Mutations in an antibody Fv against a putative kinase from Rhodobacterales

The target, a putative kinase from Rhodobacterales (possibly a single domain of it): MSAPMHSEKLREGLQALRDGFLERVTARCLAIEGILAELDGSDEGHVAEADREAIQQHAHKTAGVAATFGFSVLGEKALAVEQLMTRADGTLPWSVARPEIEALLDEMEDALDEFS

The starting Fv, numbered sequentially along each chain: VH: DVQLQESGPSLVKPSQTLSLTCSVTGDSIRSRYWSWIRKFPGNRLEYMGFVHKKRLLPYNPSLKSRISITRDTSKNQYYLDLNSVTTEDTATYYCANVLGSYWGQGTLVTVSA VL: DIVLTQSPATLSVTPGNSVSLSCRASQSVDIDLHWYQQKSHESPRLLIKYPSYKASGIPSRFSGSGSGTDFTLSINSVETEDFGMYFCQQFDQPPMTFGGGTKLEIK

Here is the predicted structure of the unmutated complex.
Amino acid sequence: MSAPMHSEKLREGLQALRDGFLERVTARCLAIEGILAELDGSDEGHVAEADREAIQQHAHKTAGVAATFGFSVLGEKALAVEQLMTRADGTLPWSVARPEIEALLDEMEDALDEFS
Amino acid sequence: DVQLQESGPSLVKPSQTLSLTCSVTGDSIRSRYWSWIRKFPGNRLEYMGFVHKKRLLPYNPSLKSRISITRDTSKNQYYLDLNSVTTEDTATYYCANVLGSYWGQGTLVTVSA
Amino acid sequence: DIVLTQSPATLSVTPGNSVSLSCRASQSVDIDLHWYQQKSHESPRLLIKYPSYKASGIPSRFSGSGSGTDFTLSINSVETEDFGMYFCQQFDQPPMTFGGGTKLEIK
């Protein structure tokens, strides 16, 4: 009894953590999409510091735990975006950044659809 | 410019379904997440939920059994259906994009016998 | 659900003076917090996205700060058009929630 009960409590705890992660992925997805939605349909200009910092933080949080919970492709896309934002120095064009960010969004949305 | 406009009844009887439409005009192609928010008497705001093309639909848990948010992209409209309303559902209803940079004008819905 | 507690509930101020409005979260929301203004008979308007970035067209007298659980909206030299309701909103985890609001009114 005690060993099966410990295993079941552990499994329930891990499932709760996974579900909480997926809820936070939803919030990250909405935040990044909101940034892109304010663009004027143009990739002109450079990524502003506010957008760079916000996208970097959301990508960082996504990368940090994605591979641990079996979302390794999501983690790879998140890491790529995080690294791109980390290296930006005010000269990163949206034409370069947007495709990478949209690839991350697509993977986030696909991961969420898998568990809906 | 993106504009959102709510439409629907202003008076609904208890136990009926409240149905509202949000019509989007202008360039909405940049926002793929459409939401409903309501403001109760006393200035309390409640995020009701949103609709997305890939079914990212985390409704507010307090509403989950009564709410449906759907979309018709050919009409550039999305909809709120709230079943089994009570007087506690009296509120001003807004459509908005998910992070709130665009809002409709709001429509007051009173639930009363 | 994450509860956002705004204080004070009402803030009376003479135009020209500066004010700070508080929003406290029941658990960390990192930087996933917005501020909205709603004047009488108007829809909400996004003021500050994330704790510190002004939305498009927002006057320089508005600023925001904070992270984690404690957030502040500051208005330097309040103008008569600033009176109304101010709400914070978190989007770190669903359900997205709003604070109870602070009413900014003339003293």

All structures and binding outcomes here are computed predictions, with no experimental measurement behind them.

1. Heavy-chain H to Y at position 52, in CDR-H2, leaves predicted binding about the same. Heavy-chain H52 lies against target E109 and hydrogen bonds to it. Tyrosine still rests on E109, but its hydrogen bond goes to target D113, one helical turn along. One polar ring seems to stand in for the other, and the starting design remains the reference.

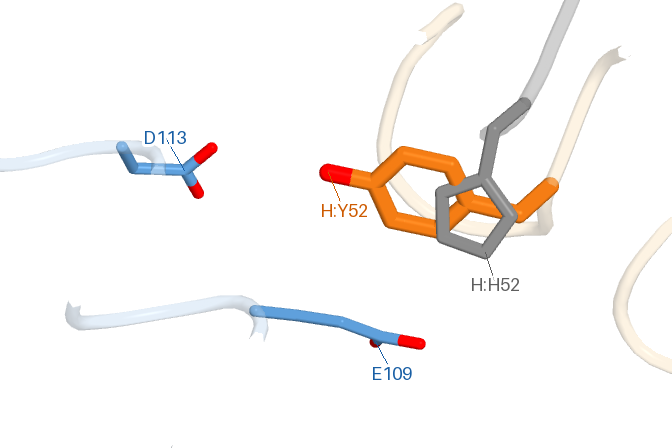
Heavy-chain H to Y at position 52 beside target E109 and D113, with the old side chain gray, the new one orange and target residues blue. Throughout, dashed lines are the polar contacts of just the one model drawn; the description keeps to bonds found in a majority of the models.

2. Light-chain I to F at position 31, in CDR-L1, makes no clear difference to computed binding. Both side chains lean on target Q57, so the larger ring finds no new partner. Elsewhere, gains at target A37 and L30 come with lost heavy-chain contacts to target G41 and A31. The reference keeps isoleucine.

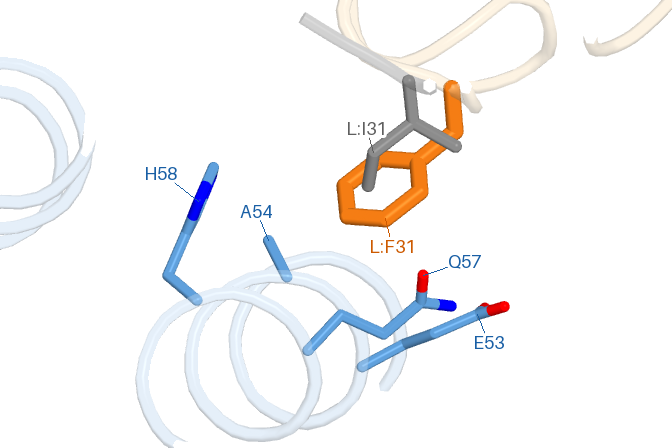
Light-chain I to F at position 31, with target E53, A54, Q57 and H58.

3. Heavy-chain H to K at position 52 is predicted to weaken binding. Lysine might seem a natural partner for target E109, yet it loses the histidine's hydrogen bond and packing there and settles on no other target residue. Since tyrosine is tolerated, the position probably needs a ring that stays against E109 more than it needs a positive charge. The mutation is dropped.

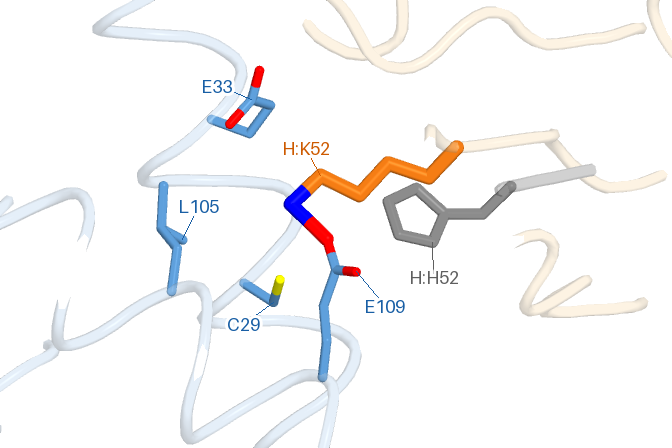
Heavy-chain H to K at position 52, with target C29, E33, L105 and E109.

4. With heavy-chain S to D at position 101, in CDR-H3, computed binding goes down sharply. The serine only grazes target E38. With aspartate, the complex can no longer be modelled reliably, so there are no new contacts to interpret. Repulsion between the added carboxylate and E38 is a plausible cause, though only an inference. Serine stays.

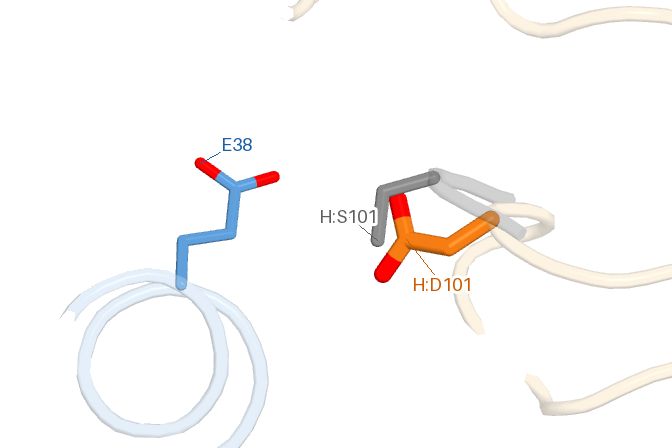
Heavy-chain S to D at position 101, with target E38.

5. Light-chain Y to R at position 53, in CDR-L2, holds predicted binding roughly level. Arginine preserves the contact with target A50 and trades the tyrosine's hydrogen bond to target E53 for a salt bridge with target D51. Heavy-chain K54 also comes against target D113. Either polar side chain appears to suit this acidic patch, and the reference is unchanged.

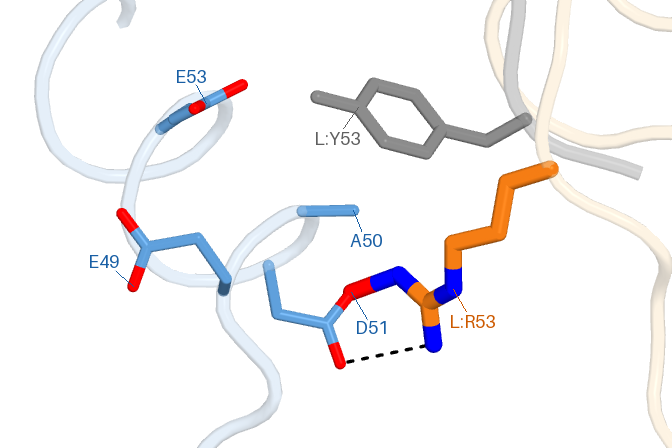
Light-chain Y to R at position 53, with target E49, A50, D51 and E53.

6. Light-chain D to N at position 32, in CDR-L1, is predicted to strengthen binding. The aspartate's hydrogen bond to target H58 fades to a marginal contact with asparagine, while heavy-chain V98 gains contact with target E33. The local contacts do not explain the gain. It may help to shed a negative charge, at almost constant size, against a largely acidic target. This design becomes the reference.

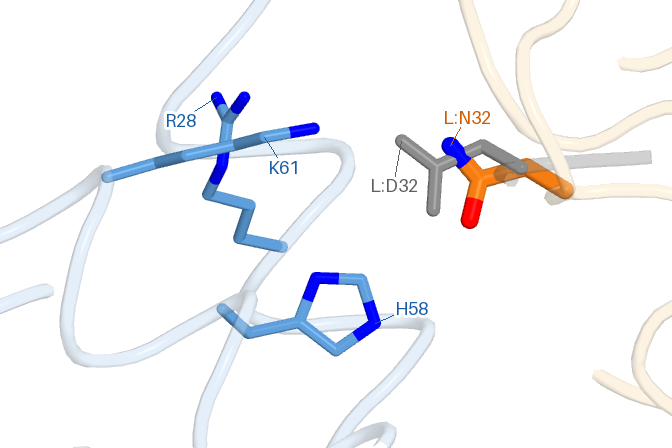
Light-chain D to N at position 32, with target R28, H58 and K61.

7. Computed binding goes up with light-chain P to A at position 94, in CDR-L3. Proline simply rests against target E23. Alanine keeps that contact, reaches target T26 and makes a backbone-to-backbone hydrogen bond with E23, probably using the amide hydrogen that proline lacks. Farther away, heavy-chain K54 gains a salt bridge with target D110, heavy-chain L56 meets target L112, and heavy-chain S101 replaces light-chain K49 in packing against target E38. The mutation joins light-chain N32 in the reference.

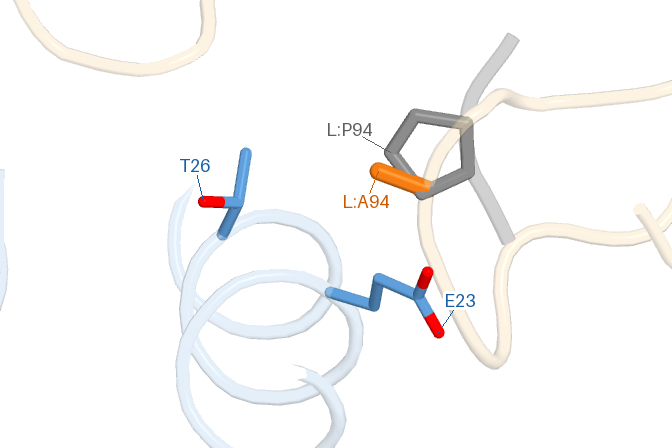
Light-chain P to A at position 94, with target E23 and T26.

8. For heavy-chain F to Y at position 50, in CDR-H2, computed binding goes down. Phenylalanine covers target T26 and L30, whereas tyrosine holds only L30, which heavy-chain L99 now also touches. The added hydroxyl makes no hydrogen bond to the target and may be awkward to fit against this mostly nonpolar patch. The reference retains phenylalanine.

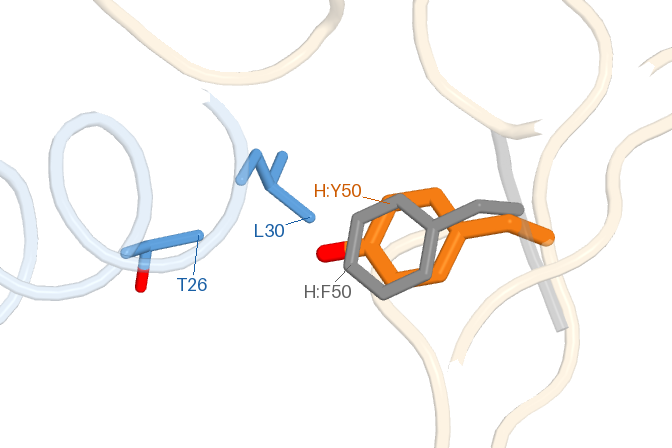
Heavy-chain F to Y at position 50, with target T26 and L30.

9. Heavy-chain V to S at position 98, in CDR-H3, is predicted to strengthen binding. Valine sits against target L30 and E33, while the smaller serine only brushes these and target G34. The gains are elsewhere in the heavy chain: L99 reaches target L30, Y102 hydrogen bonds to the backbone of target A37, and the R55 backbone hydrogen bonds to target S116. Heavy-chain S101 eases away from target E38, and light-chain A94 from target T26. Removing the branched side chain may let the surrounding loops settle better. This design is the new reference.

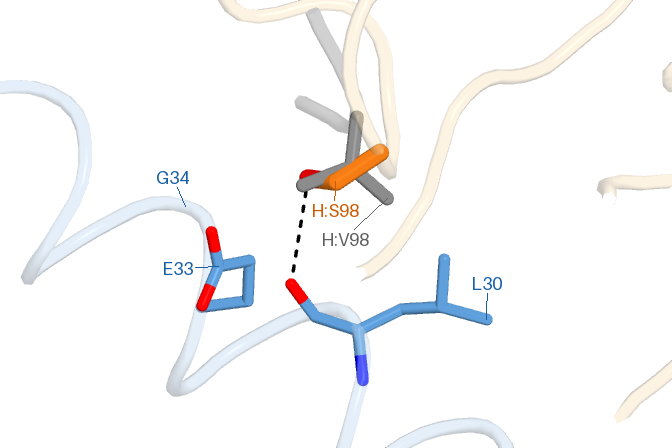
Heavy-chain V to S at position 98, with target L30, E33 and G34.

10. Light-chain D to T at position 92, in CDR-L3, has little effect on predicted binding. The aspartate, which pairs with target R28 in the starting design, forms a salt bridge with target K61 in the reference. Threonine gives this up and only skims target R24 and A27. The bridge appears dispensable, but the mutation brings no advantage and is not kept.

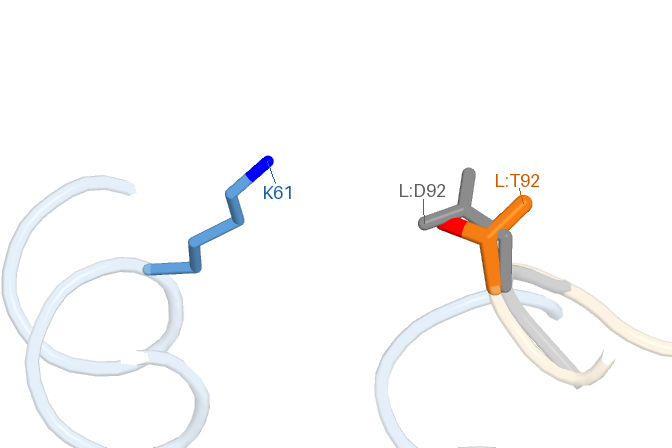
Light-chain D to T at position 92, with target K61.

11. Computed binding stays about level with heavy-chain R to S at position 32, in CDR-H1. The arginine lies along target E33, L105 and E109, forms salt bridges with target D106 and E109, and hydrogen bonds to E33 through its backbone. Serine touches only E33, with a hydrogen bond. The contacts do not explain why so much can be lost so cheaply, although salt bridges exposed to water often contribute little. The reference keeps arginine.

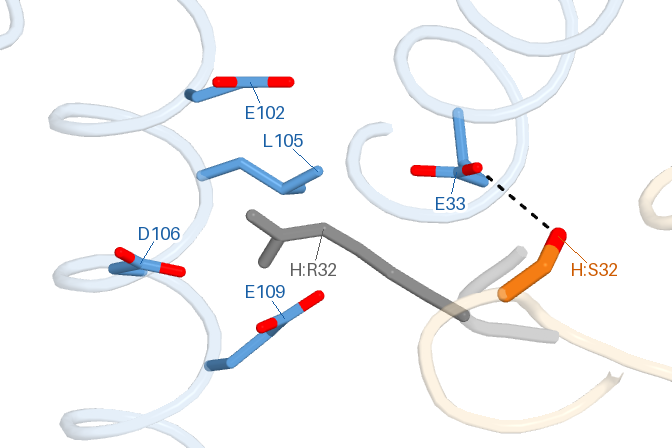
Heavy-chain R to S at position 32, with target E33, E102, L105, D106 and E109.

12. Heavy-chain R to Y at position 55, in CDR-H2, is predicted neither to strengthen nor to weaken binding appreciably. Arginine lies against target S116 and hydrogen bonds with it, while tyrosine has only glancing contact with target D113 and S116. S116 ends the target chain and may be too mobile to serve as an anchor. The mutation is set aside.

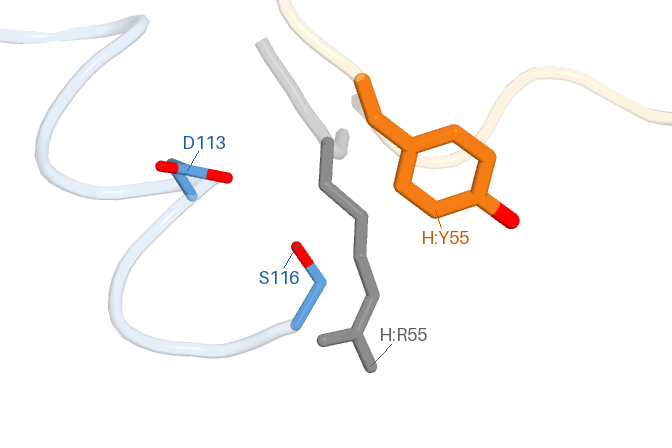
Heavy-chain R to Y at position 55, with target D113 and S116.

13. Heavy-chain R to K at position 32 gives much the same computed binding as the reference. Lysine preserves the charge but not the salt bridges to target D106 and E109, and touches only target E33. Heavy-chain Y102 also loses its hydrogen bond to the target A37 backbone. As with serine, the arginine's longer reach seems optional, and contact with E33 is what all three residues share. Arginine stays.

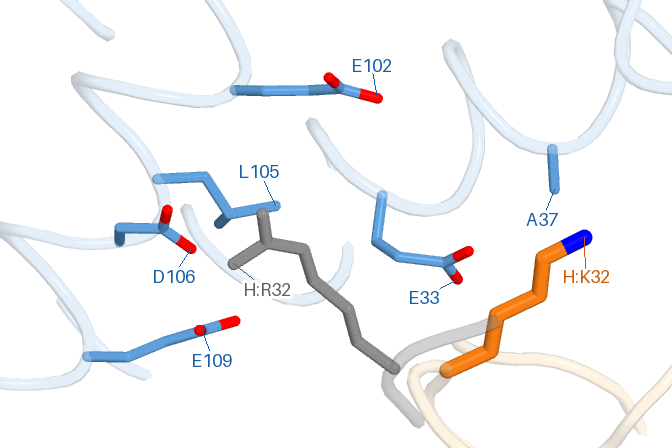
Heavy-chain R to K at position 32, with target E33, A37, E102, L105, D106 and E109.

14. With heavy-chain S to A at position 101, predicted binding is essentially unchanged. Serine now just grazes target G34, and alanine just grazes target E38. The hydrogen bonds from heavy-chain R55 to target S116 and from heavy-chain Y102 to target A37, both involving backbone atoms, are lost. The serine hydroxyl appears unnecessary, which suggests that the trouble with aspartate lies in its charge or extra bulk. The reference is unchanged.

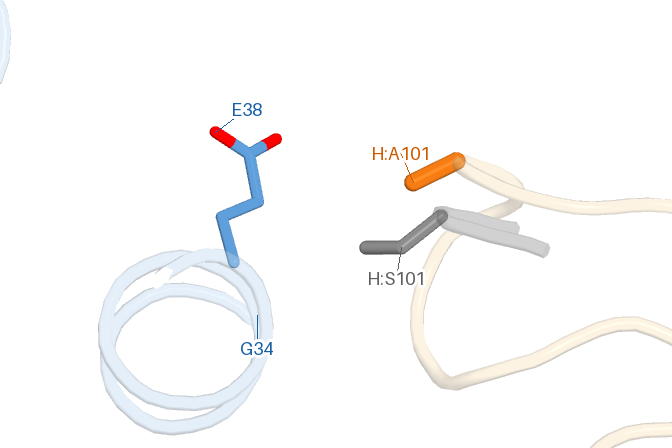
Heavy-chain S to A at position 101, with target G34 and E38.

15. Light-chain D to E at position 92 hardly moves computed binding. Glutamate, longer by a methylene, makes the same salt bridge with target K61, whose flexible side chain can presumably accommodate either length. Together with the threonine result, this suggests a position tolerant in both length and charge. Aspartate is retained.

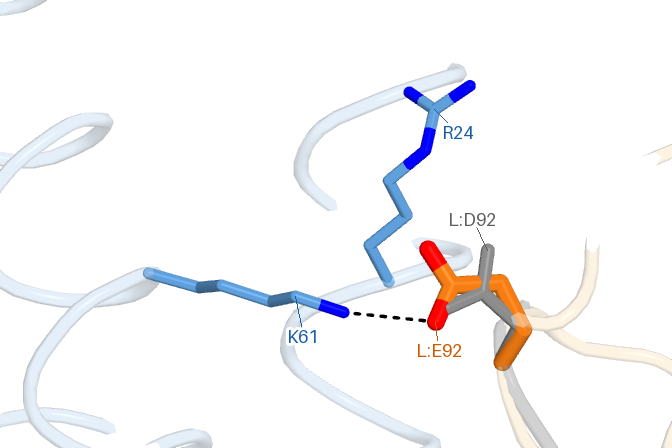
Light-chain D to E at position 92, with target R24 and K61.

16. Light-chain F to I at position 91, in CDR-L3, is predicted to weaken binding. The phenyl ring rests on target A31, whereas isoleucine scarcely reaches target A27 and A31. Heavy-chain R55 and Y102 lose the same hydrogen bonds as in design 14, where that carries no clear cost, so the local loss is the likelier cause. A small target alanine leaves room that a long, flat ring probably fills better than a branched chain. Phenylalanine stays.

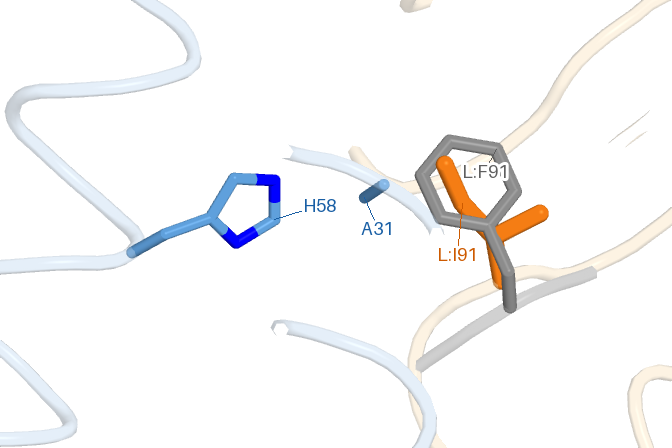
Light-chain F to I at position 91, with target A31 and H58.

17. Light-chain D to Q at position 30, in CDR-L1, leaves computed binding about where it is. The aspartate's salt bridge with target K61 becomes a hydrogen bond from glutamine, and light-chain D92 loses its own bridge to K61. A neutral polar partner seems sufficient for this lysine. The mutation is not carried forward.

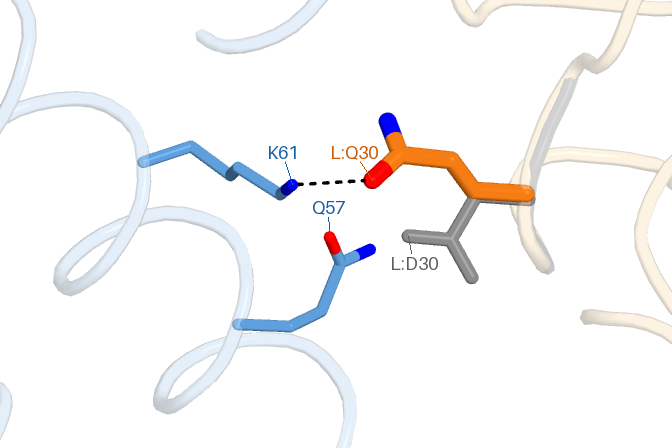
Light-chain D to Q at position 30, with target Q57 and K61.

The best overall is design 9, which carries light-chain D to N at position 32, light-chain P to A at position 94 and heavy-chain V to S at position 98. It is predicted to bind far more strongly than the starting design, and its interface is modelled with confidence.

Its sequence: VH: DVQLQESGPSLVKPSQTLSLTCSVTGDSIRSRYWSWIRKFPGNRLEYMGFVHKKRLLPYNPSLKSRISITRDTSKNQYYLDLNSVTTEDTATYYCANSLGSYWGQGTLVTVSA VL: DIVLTQSPATLSVTPGNSVSLSCRASQSVDINLHWYQQKSHESPRLLIKYPSYKASGIPSRFSGSGSGTDFTLSINSVETEDFGMYFCQQFDQAPMTFGGGTKLEIK

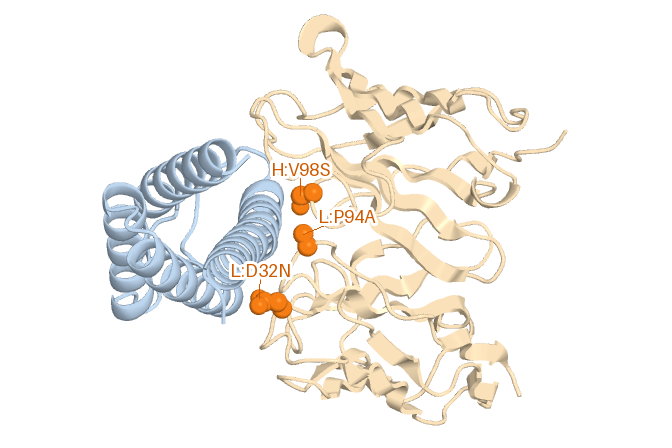
The final complex, with the target pale blue, the binder pale orange and the side chains that differ from the start as orange spheres.

Against this target, the predictions favor nonpolar cover for the helix face carrying T26, A27, L30 and A31. Heavy-chain F50 and light-chain F91 both do best as phenylalanine among the residues tried, with heavy-chain Y33 and L99 and light-chain M96 completing the cover. Beside this patch, they favor a small serine at heavy-chain 98, and an alanine at light-chain 94, whose backbone can hydrogen bond to target E23.

On the polar flanks, they favor a hydrogen-bonding ring, histidine or tyrosine, at heavy-chain 52 against target E109. Light-chain 32 does better as neutral asparagine, which hydrogen bonds to target Q57 in the final model, and heavy-chain 101 is best kept small and uncharged near target E38. Light-chain 30, 31, 53 and 92 and heavy-chain 32 and 55 tolerate the replacements tried, and adding or removing salt bridges there changes predicted binding little. The predictions argue against tyrosine at heavy-chain 50, isoleucine at light-chain 91, lysine at heavy-chain 52 and, most strongly, aspartate at heavy-chain 101.